# Side-chain substitutions in a minibinder against a HigA family antidote

The target is a HigA family antidote from Duganella, the antitoxin component of an addiction module. Its binding site combines a hydrophobic surface, formed by helices and adjoining loops, with an acidic patch and several basic side chains.

Target sequence: MIEDKMRPIHPGEILREDFMVPLKMKPAAFATVLDLPLPVLSDVLNEKRSISAEIAAHIVRHFGGHVDFWLRLQKSYDDKTASLKPGQPGPARPAASS

Starting binder sequence (65 residues): NEEEDEFDKETIKLLMKLFKIAFQIAFEIFEKNGGFDSDEDIYAFLALNRKLQKEAIEIVKKLKQ

Modelled complex:
Amino acid sequence: MIEDKMRPIHPGEILREDFMVPLKMKPAAFATVLDLPLPVLSDVLNEKRSISAEIAAHIVRHFGGHVDFWLRLQKSYDDKTASLKPGQPGPARPAASS
Amino acid sequence: NEEEDEFDKETIKLLMKLFKIAFQIAFEIFEKNGGFDSDEDIYAFLALNRKLQKEAIEIVKKLKQ
């Protein structure tokens, strides 16, 4: 019924394709504008890191909107990839500490 | 060496202001219509925002000719 309607969209894709690329900014310049560490932003842009409320707040300060929008994007992505992914073993790794 | 595709800093500042306005307008339209309860709402919001941003870029480009 609703099949190819929506691909999972990571918030990093929106940041990259709807903000950074149209502004013709490189990731380092984009990180500086957002006051985010480049590694953190880079991981989000590459869809390796979830958007936290803190990261979303930096985006909203510069581009407006609401933090809840970004968090809902992340939740939608997480829900869709949890139901779609056939090849991603659990990230139950203890990435919480090094 | 292909580092030729950058706006100057003043253009970026202007575009960021316009992007903020566009994002706010799109957000308010969707809040008025019940917010973001479905993936279709999210896609429609992104499409509207993207269109407003593209128009903002075109306007700024024409003003700076």

All structures here are computed, so every effect on binding is a prediction rather than a measurement. Binder helix 1 lies across target F19, L23, F63 and F69, while helix 2 reaches target I9, I14, D18 and K80. Each variant is built on and compared with the baseline, the best design up to that point.

## Helix 1 and the hydrophobic surface

The substitution E31Q alters a helix 1 glutamate that only grazes target H66. It is predicted to be tolerated, without a gain, and the baseline stays. Q31 finds no stable partner and binder F27 loses contact with target F69, changes that appear to matter little here.

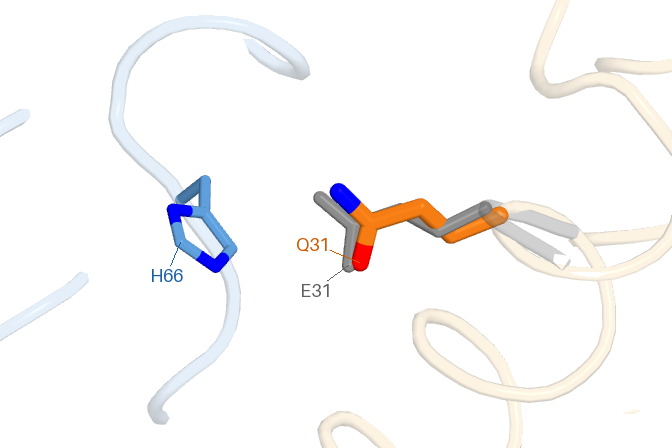
E31Q near target H66, with the old side chain in gray, the new one in orange and the target in blue. Here and below, any dashes link polar atoms that lie close in one sampled model; the text goes by what most predictions agree on, which may be fewer bonds.

F19Y and N49H are introduced together. Binder F19, in helix 1, rests against target F19, P22, L23 and F63, while N49, in helix 2, just reaches target F19. Computed binding goes down, and neither is kept. Y19 hydrogen-bonds to the target D18 backbone but leaves P22 and F63, H49 meets target F19, and binder M16 loses target L23. The added hydroxyl may draw the ring out of its hydrophobic seat, although H49 could also be responsible.

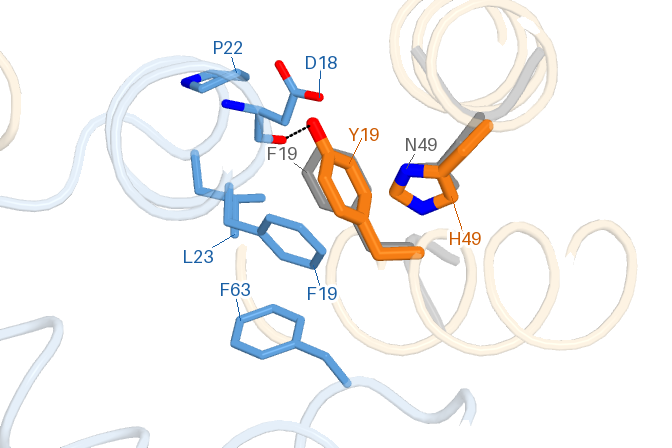
F19Y and N49H with target D18, F19, P22, L23 and F63.

## Helix 2 and the binder loops

The next variant combines F7Y, at an N-terminal loop residue lying against target L23 and K24, with L46R, at a helix 2 residue touching target I14. The pair is predicted to be advantageous and becomes the baseline. Y7 keeps the same partners. R46 retains I14 and adds salt bridges to target E13 and D18, despite the like charge of target R7 nearby. Arginine plausibly suits this spot because its aliphatic stem covers nonpolar surface while its tip reaches the acids, but its effect is not isolated from F7Y.

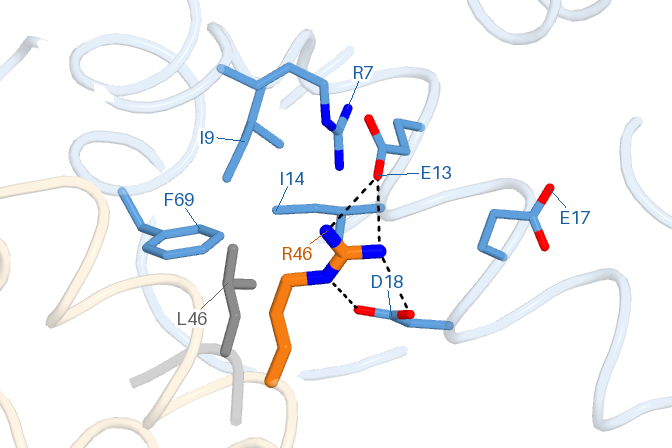
L46R among target R7, I9, E13, I14, E17 and D18.

D39S replaces a helix 2 aspartate that contacts target M6 and forms a salt bridge with K80. Computed binding is essentially unchanged, and the baseline keeps D39. Serine preserves the M6 contact without the bridge, and binder F23 picks up target F63. The ion pair thus seems dispensable.

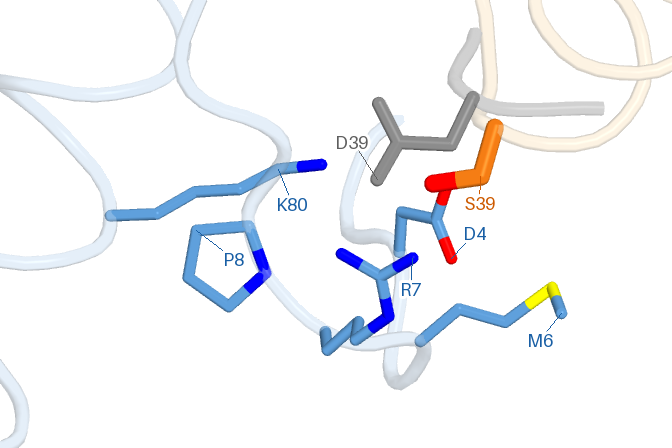
D39S with target D4, M6, R7, P8 and K80.

In helix 1, F30M changes a residue with no persistent target contact. The substitution is predicted to be neutral and is not adopted. Methionine likewise stays clear of the target, which probably accounts for the lack of effect.

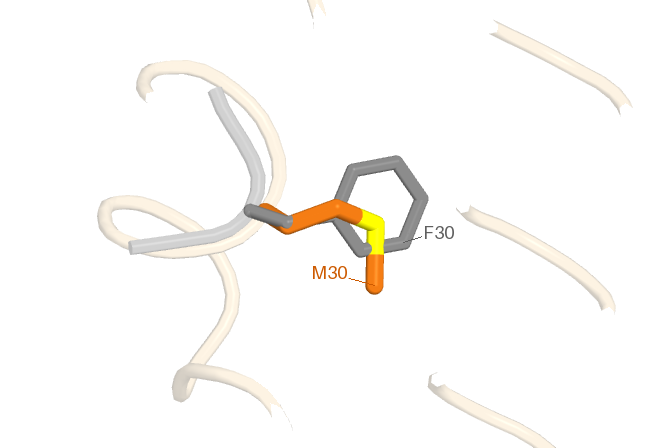
F30M, with no target residue close enough to be drawn.

F36T removes a ring in the interhelical loop that leans on target F69. It is expected to enhance affinity and is carried forward. T36 has no lasting contact of its own, but binder F30 now reaches F69, E31 pairs with target R72, and the D37 backbone hydrogen-bonds to target S76. The smaller residue apparently lets its neighbors settle against the target.

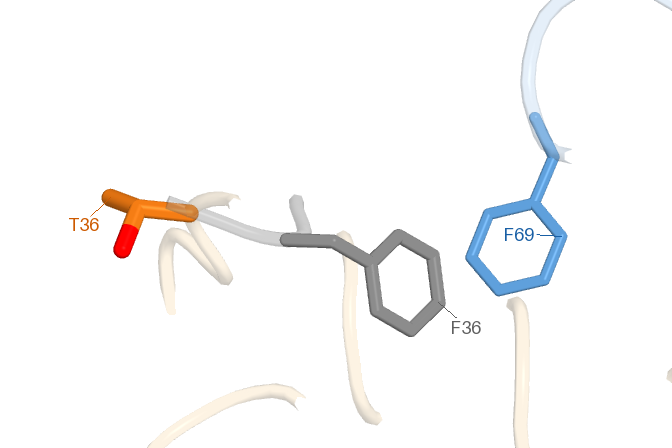
F36T beside target F69.

E6N alters a loop residue at the fringe of target K24 and K26. It comes with R46Q, where the arginine now touches target I9, E13 and I14 and bridges to E13 and D18. Computed binding goes down sharply, and the variant is discarded. N6 remains marginal, whereas Q46 contacts I14 and hydrogen-bonds to D18. Loss of both salt bridges is the likelier cause, since a neutral amide cannot offset the patch's charge.

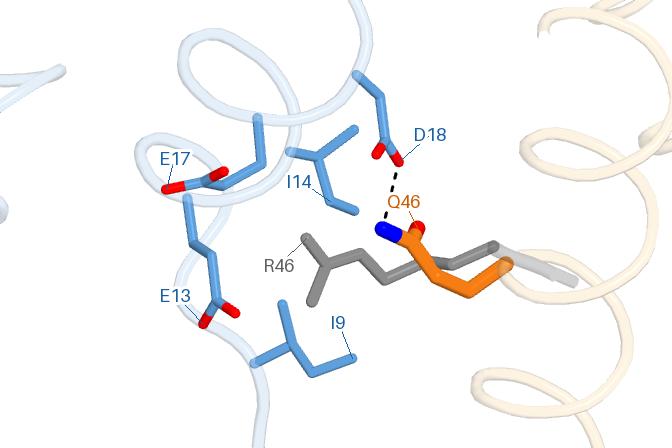
R46Q with target I9, E13, I14, E17 and D18.

Near the binder's N terminus, E2N replaces a glutamate that does not engage the target. No appreciable change in affinity is expected, and the baseline stands. N2 is equally detached, consistent with a position outside the interface.

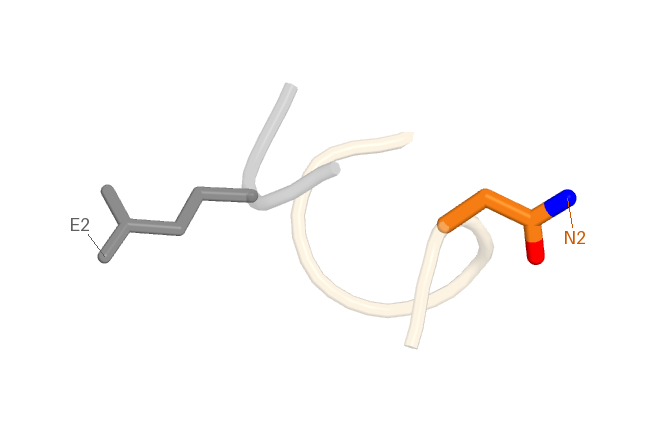
E2N, with the old binder overlaid on the new pose and no target residue near enough to draw.

## Polar and nonpolar contacts along both helices

Q24E is paired with D39S. Binder Q24, in helix 1, hydrogen-bonds to the target G65 backbone, and D39 still contacts target M6 and K80. The combination is predicted to be tolerated but does not displace the baseline. E24 trades its hydrogen bond for contact with target G64, while S39 hydrogen-bonds to target D4, K80 and the R7 backbone. These polar gains and losses may roughly cancel.

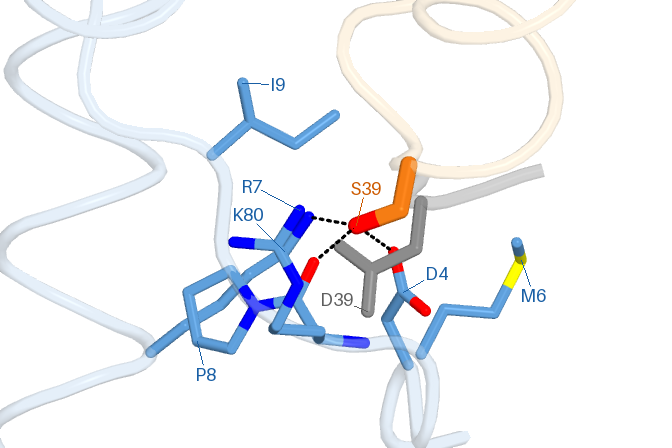
D39S among target D4, M6, R7, P8, I9 and K80.

F19H and R46M replace the binder ring resting on target P22 and L23 and the arginine paired with target E13 and D18. This variant is computed to be strongly unfavorable and is dropped. H19 only skims target D18 and P22. M46 touches target I9 and I14 but cannot form salt bridges, and binder D37 loses its backbone bonds to target S76 and K80. A new bridge from binder R50 to target E13 seems insufficient to make up for these losses.

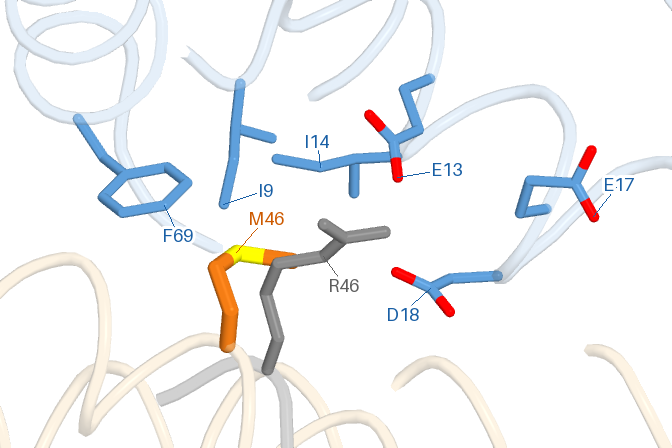
R46M with target I9, E13, I14, E17, D18 and F69.

Within helix 1, L15K changes a leucine that lies on target L23, and K20S a lysine that extends over target F63 and G64. Together they are expected to reduce affinity, so both are set aside. K15 scarcely reaches L23, S20 retains only F63, and binder Y7 also loses target L23. Thinner nonpolar coverage is a reasonable explanation, though the share of each substitution is unknown.

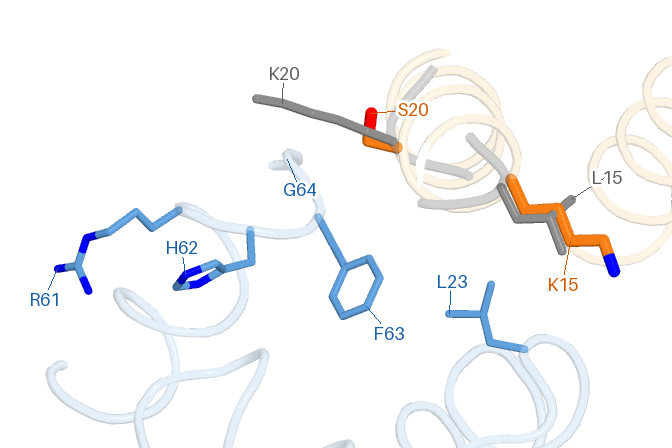
L15K and K20S with target L23, R61, H62, F63 and G64.

F19L again changes the binder ring on target P22 and L23. Its companion, D37Q, alters the loop residue whose backbone bonds to target S76 and K80. The pair is predicted to be severely damaging and is not retained. L19 holds target L23 but not P22, and Q37 has no stable contact. Leucine may be a poor substitute for a flat ring, the loop may depend on aspartate for its shape, or both.

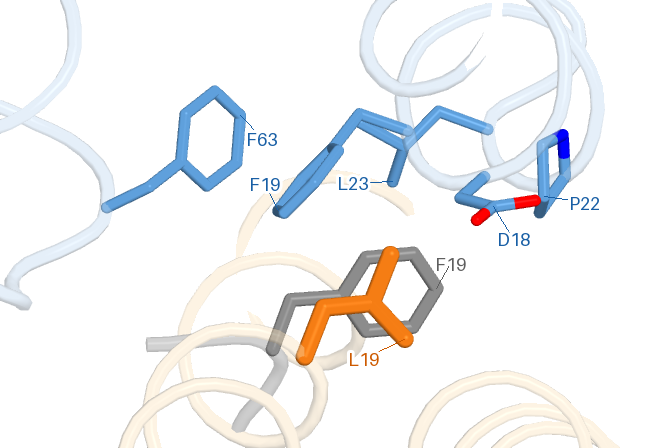
F19L with target D18, F19, P22, L23 and F63.

R50V replaces a helix 2 arginine that lies against target D18 and forms a salt bridge with it. Computed binding goes down, and R50 stays. Valine still touches D18 but carries no charge. Because this substitution is made alone, it offers direct support for a basic residue facing the acidic patch.

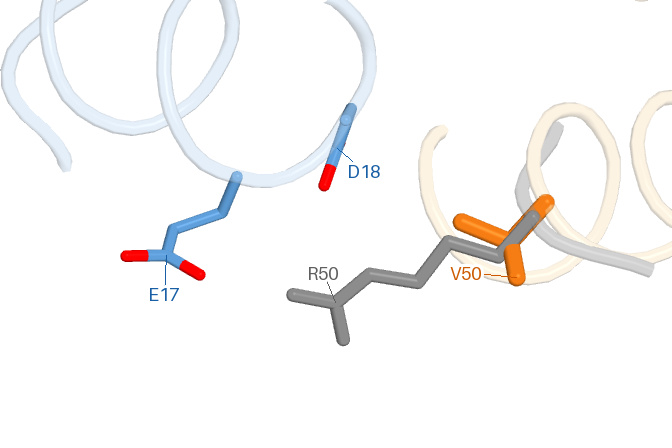
R50V next to target E17 and D18.

## The helix 1 face and its flanking loops

F23L and F27Y alter rings on successive turns of helix 1. Binder F23 contacts target F19, G64, G65, F69 and W70, and F27 contacts target H66 and F69. The variant is computed to be favorable and becomes the baseline. Binder L23 keeps only target F19, Y27 keeps both partners, and binder Q24 loses its bond to target G65. The contacts do not explain the gain, and neither substitution can be credited alone.

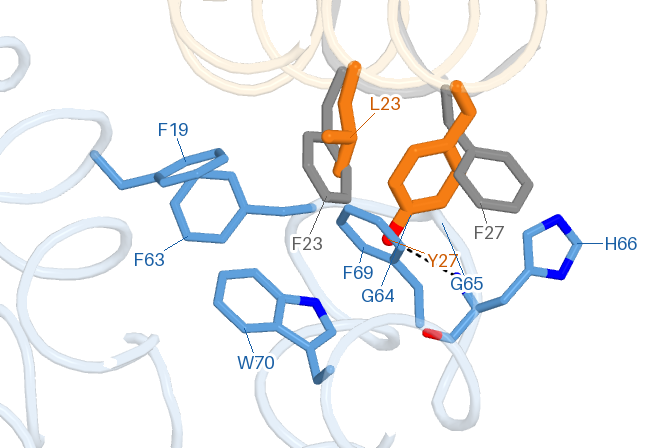
F23L and F27Y with target F19, G64, G65, H66, F69 and W70.

In the N-terminal loop, E2N accompanies D5E. Binder E2 has no regular partner, and D5 merely brushes target K24. Computed binding holds about level, leaving the baseline in place. N2 and E5 behave like the residues they replace, suggesting that this end of the chain contributes little.

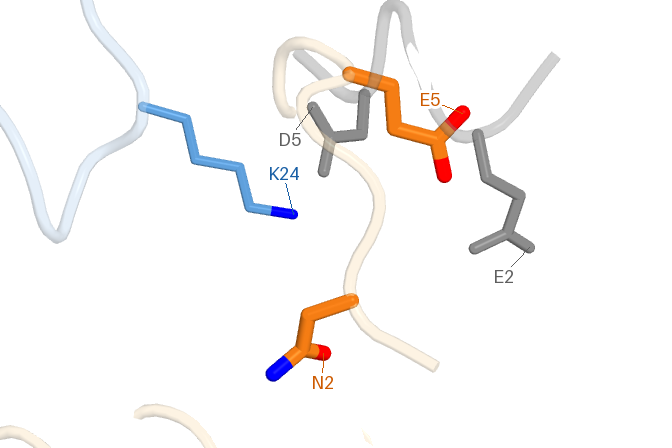
E2N and D5E, shown with target K24.

F19N and L23I change two helix 1 residues: binder F19 sits on target P22 and L23, and binder L23 sits on target F19. The pair is expected to reduce affinity greatly and is rejected. N19 makes no sustained contact, whereas I23 keeps target F19 and adds F63. The interhelical loop also loses backbone bonds to target R72 and K80. Removal of the ring is the more evident cause, although β-branched isoleucine may also fit the helix less well.

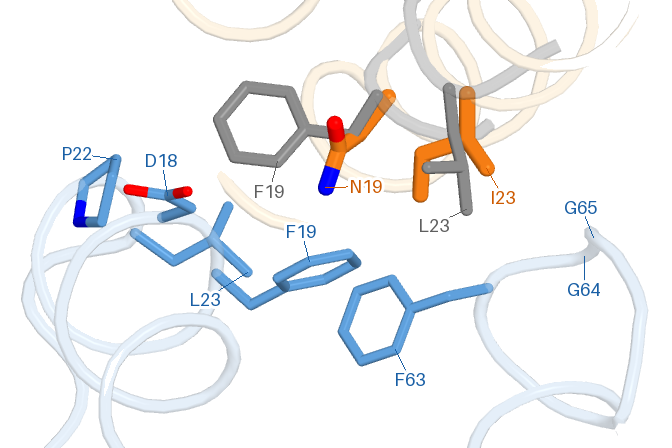
F19N and L23I with target F19, P22, L23, F63 and neighboring residues.

I12E places an acid where helix 1 touches target M25, and D37Q again alters the loop residue bonded to target S76 and K80. The combination is computed to be highly unfavorable, and the baseline is unchanged. E12 still meets M25, Q37 shifts to target R72, and binder Y43 loses its bond to the target R7 backbone. Both a charge against methionine and the loss of the loop's hydrogen bonds could contribute.

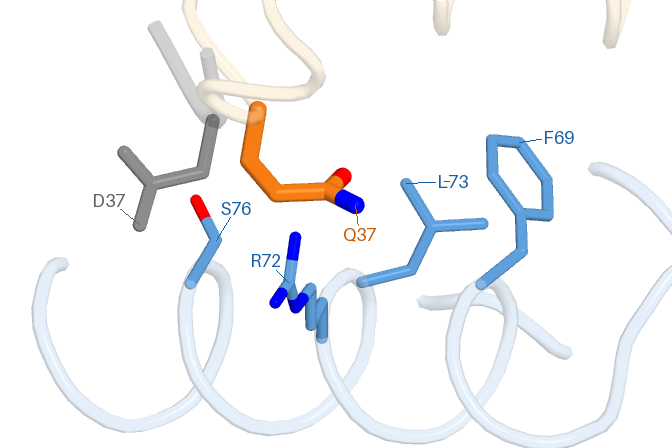
D37Q with target F69, R72, L73 and S76.

## The complete interface

The best design carries F7Y, F23L, F27Y, F36T and L46R. Its predicted binding is far better than that of the starting design, and its interface is modeled with confidence.

Final binder sequence: NEEEDEYDKETIKLLMKLFKIALQIAYEIFEKNGGTDSDEDIYAFRALNRKLQKEAIEIVKKLKQ

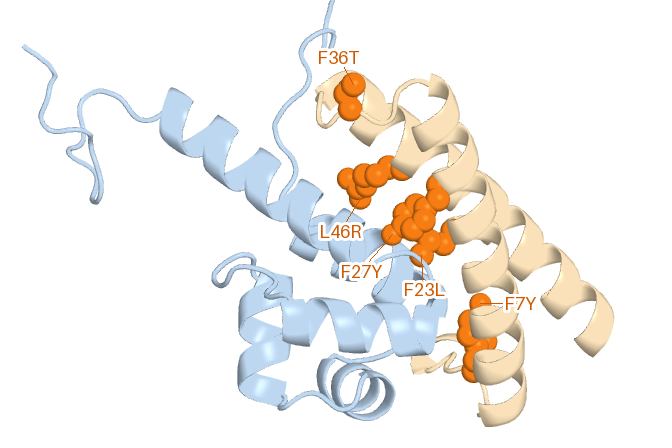
The final complex, with the target in pale blue, the binder in pale orange and side chains that differ from the start as orange spheres.

The predictions favor a nonpolar helix 1 face, with binder I12, L15, M16 and F19 covering target P22, L23, M25 and F63. Every variant lacking phenylalanine at binder position 19 lowers computed binding, although each also carries a second substitution. Farther along, binder L23 and Y27 are favored as a pair, and Y27, F30 and F45 surround target F69 with aromatic rings.

On helix 2, the models favor arginines at positions 46 and 50, facing the acidic patch of target E13 and D18. In the connecting loop they prefer threonine to phenylalanine at position 36 and, less certainly, aspartate at 37, whose backbone bonds to target S76 and K80. Binder positions 2, 5, 24 and 39 accept the changes tried, as do 30 and 31 before the loop substitution.

The predictions argue against neutral residues opposite the acidic patch, charged or polar replacements at binder positions 12, 15 and 19, and loop changes that give up backbone hydrogen bonds to the target.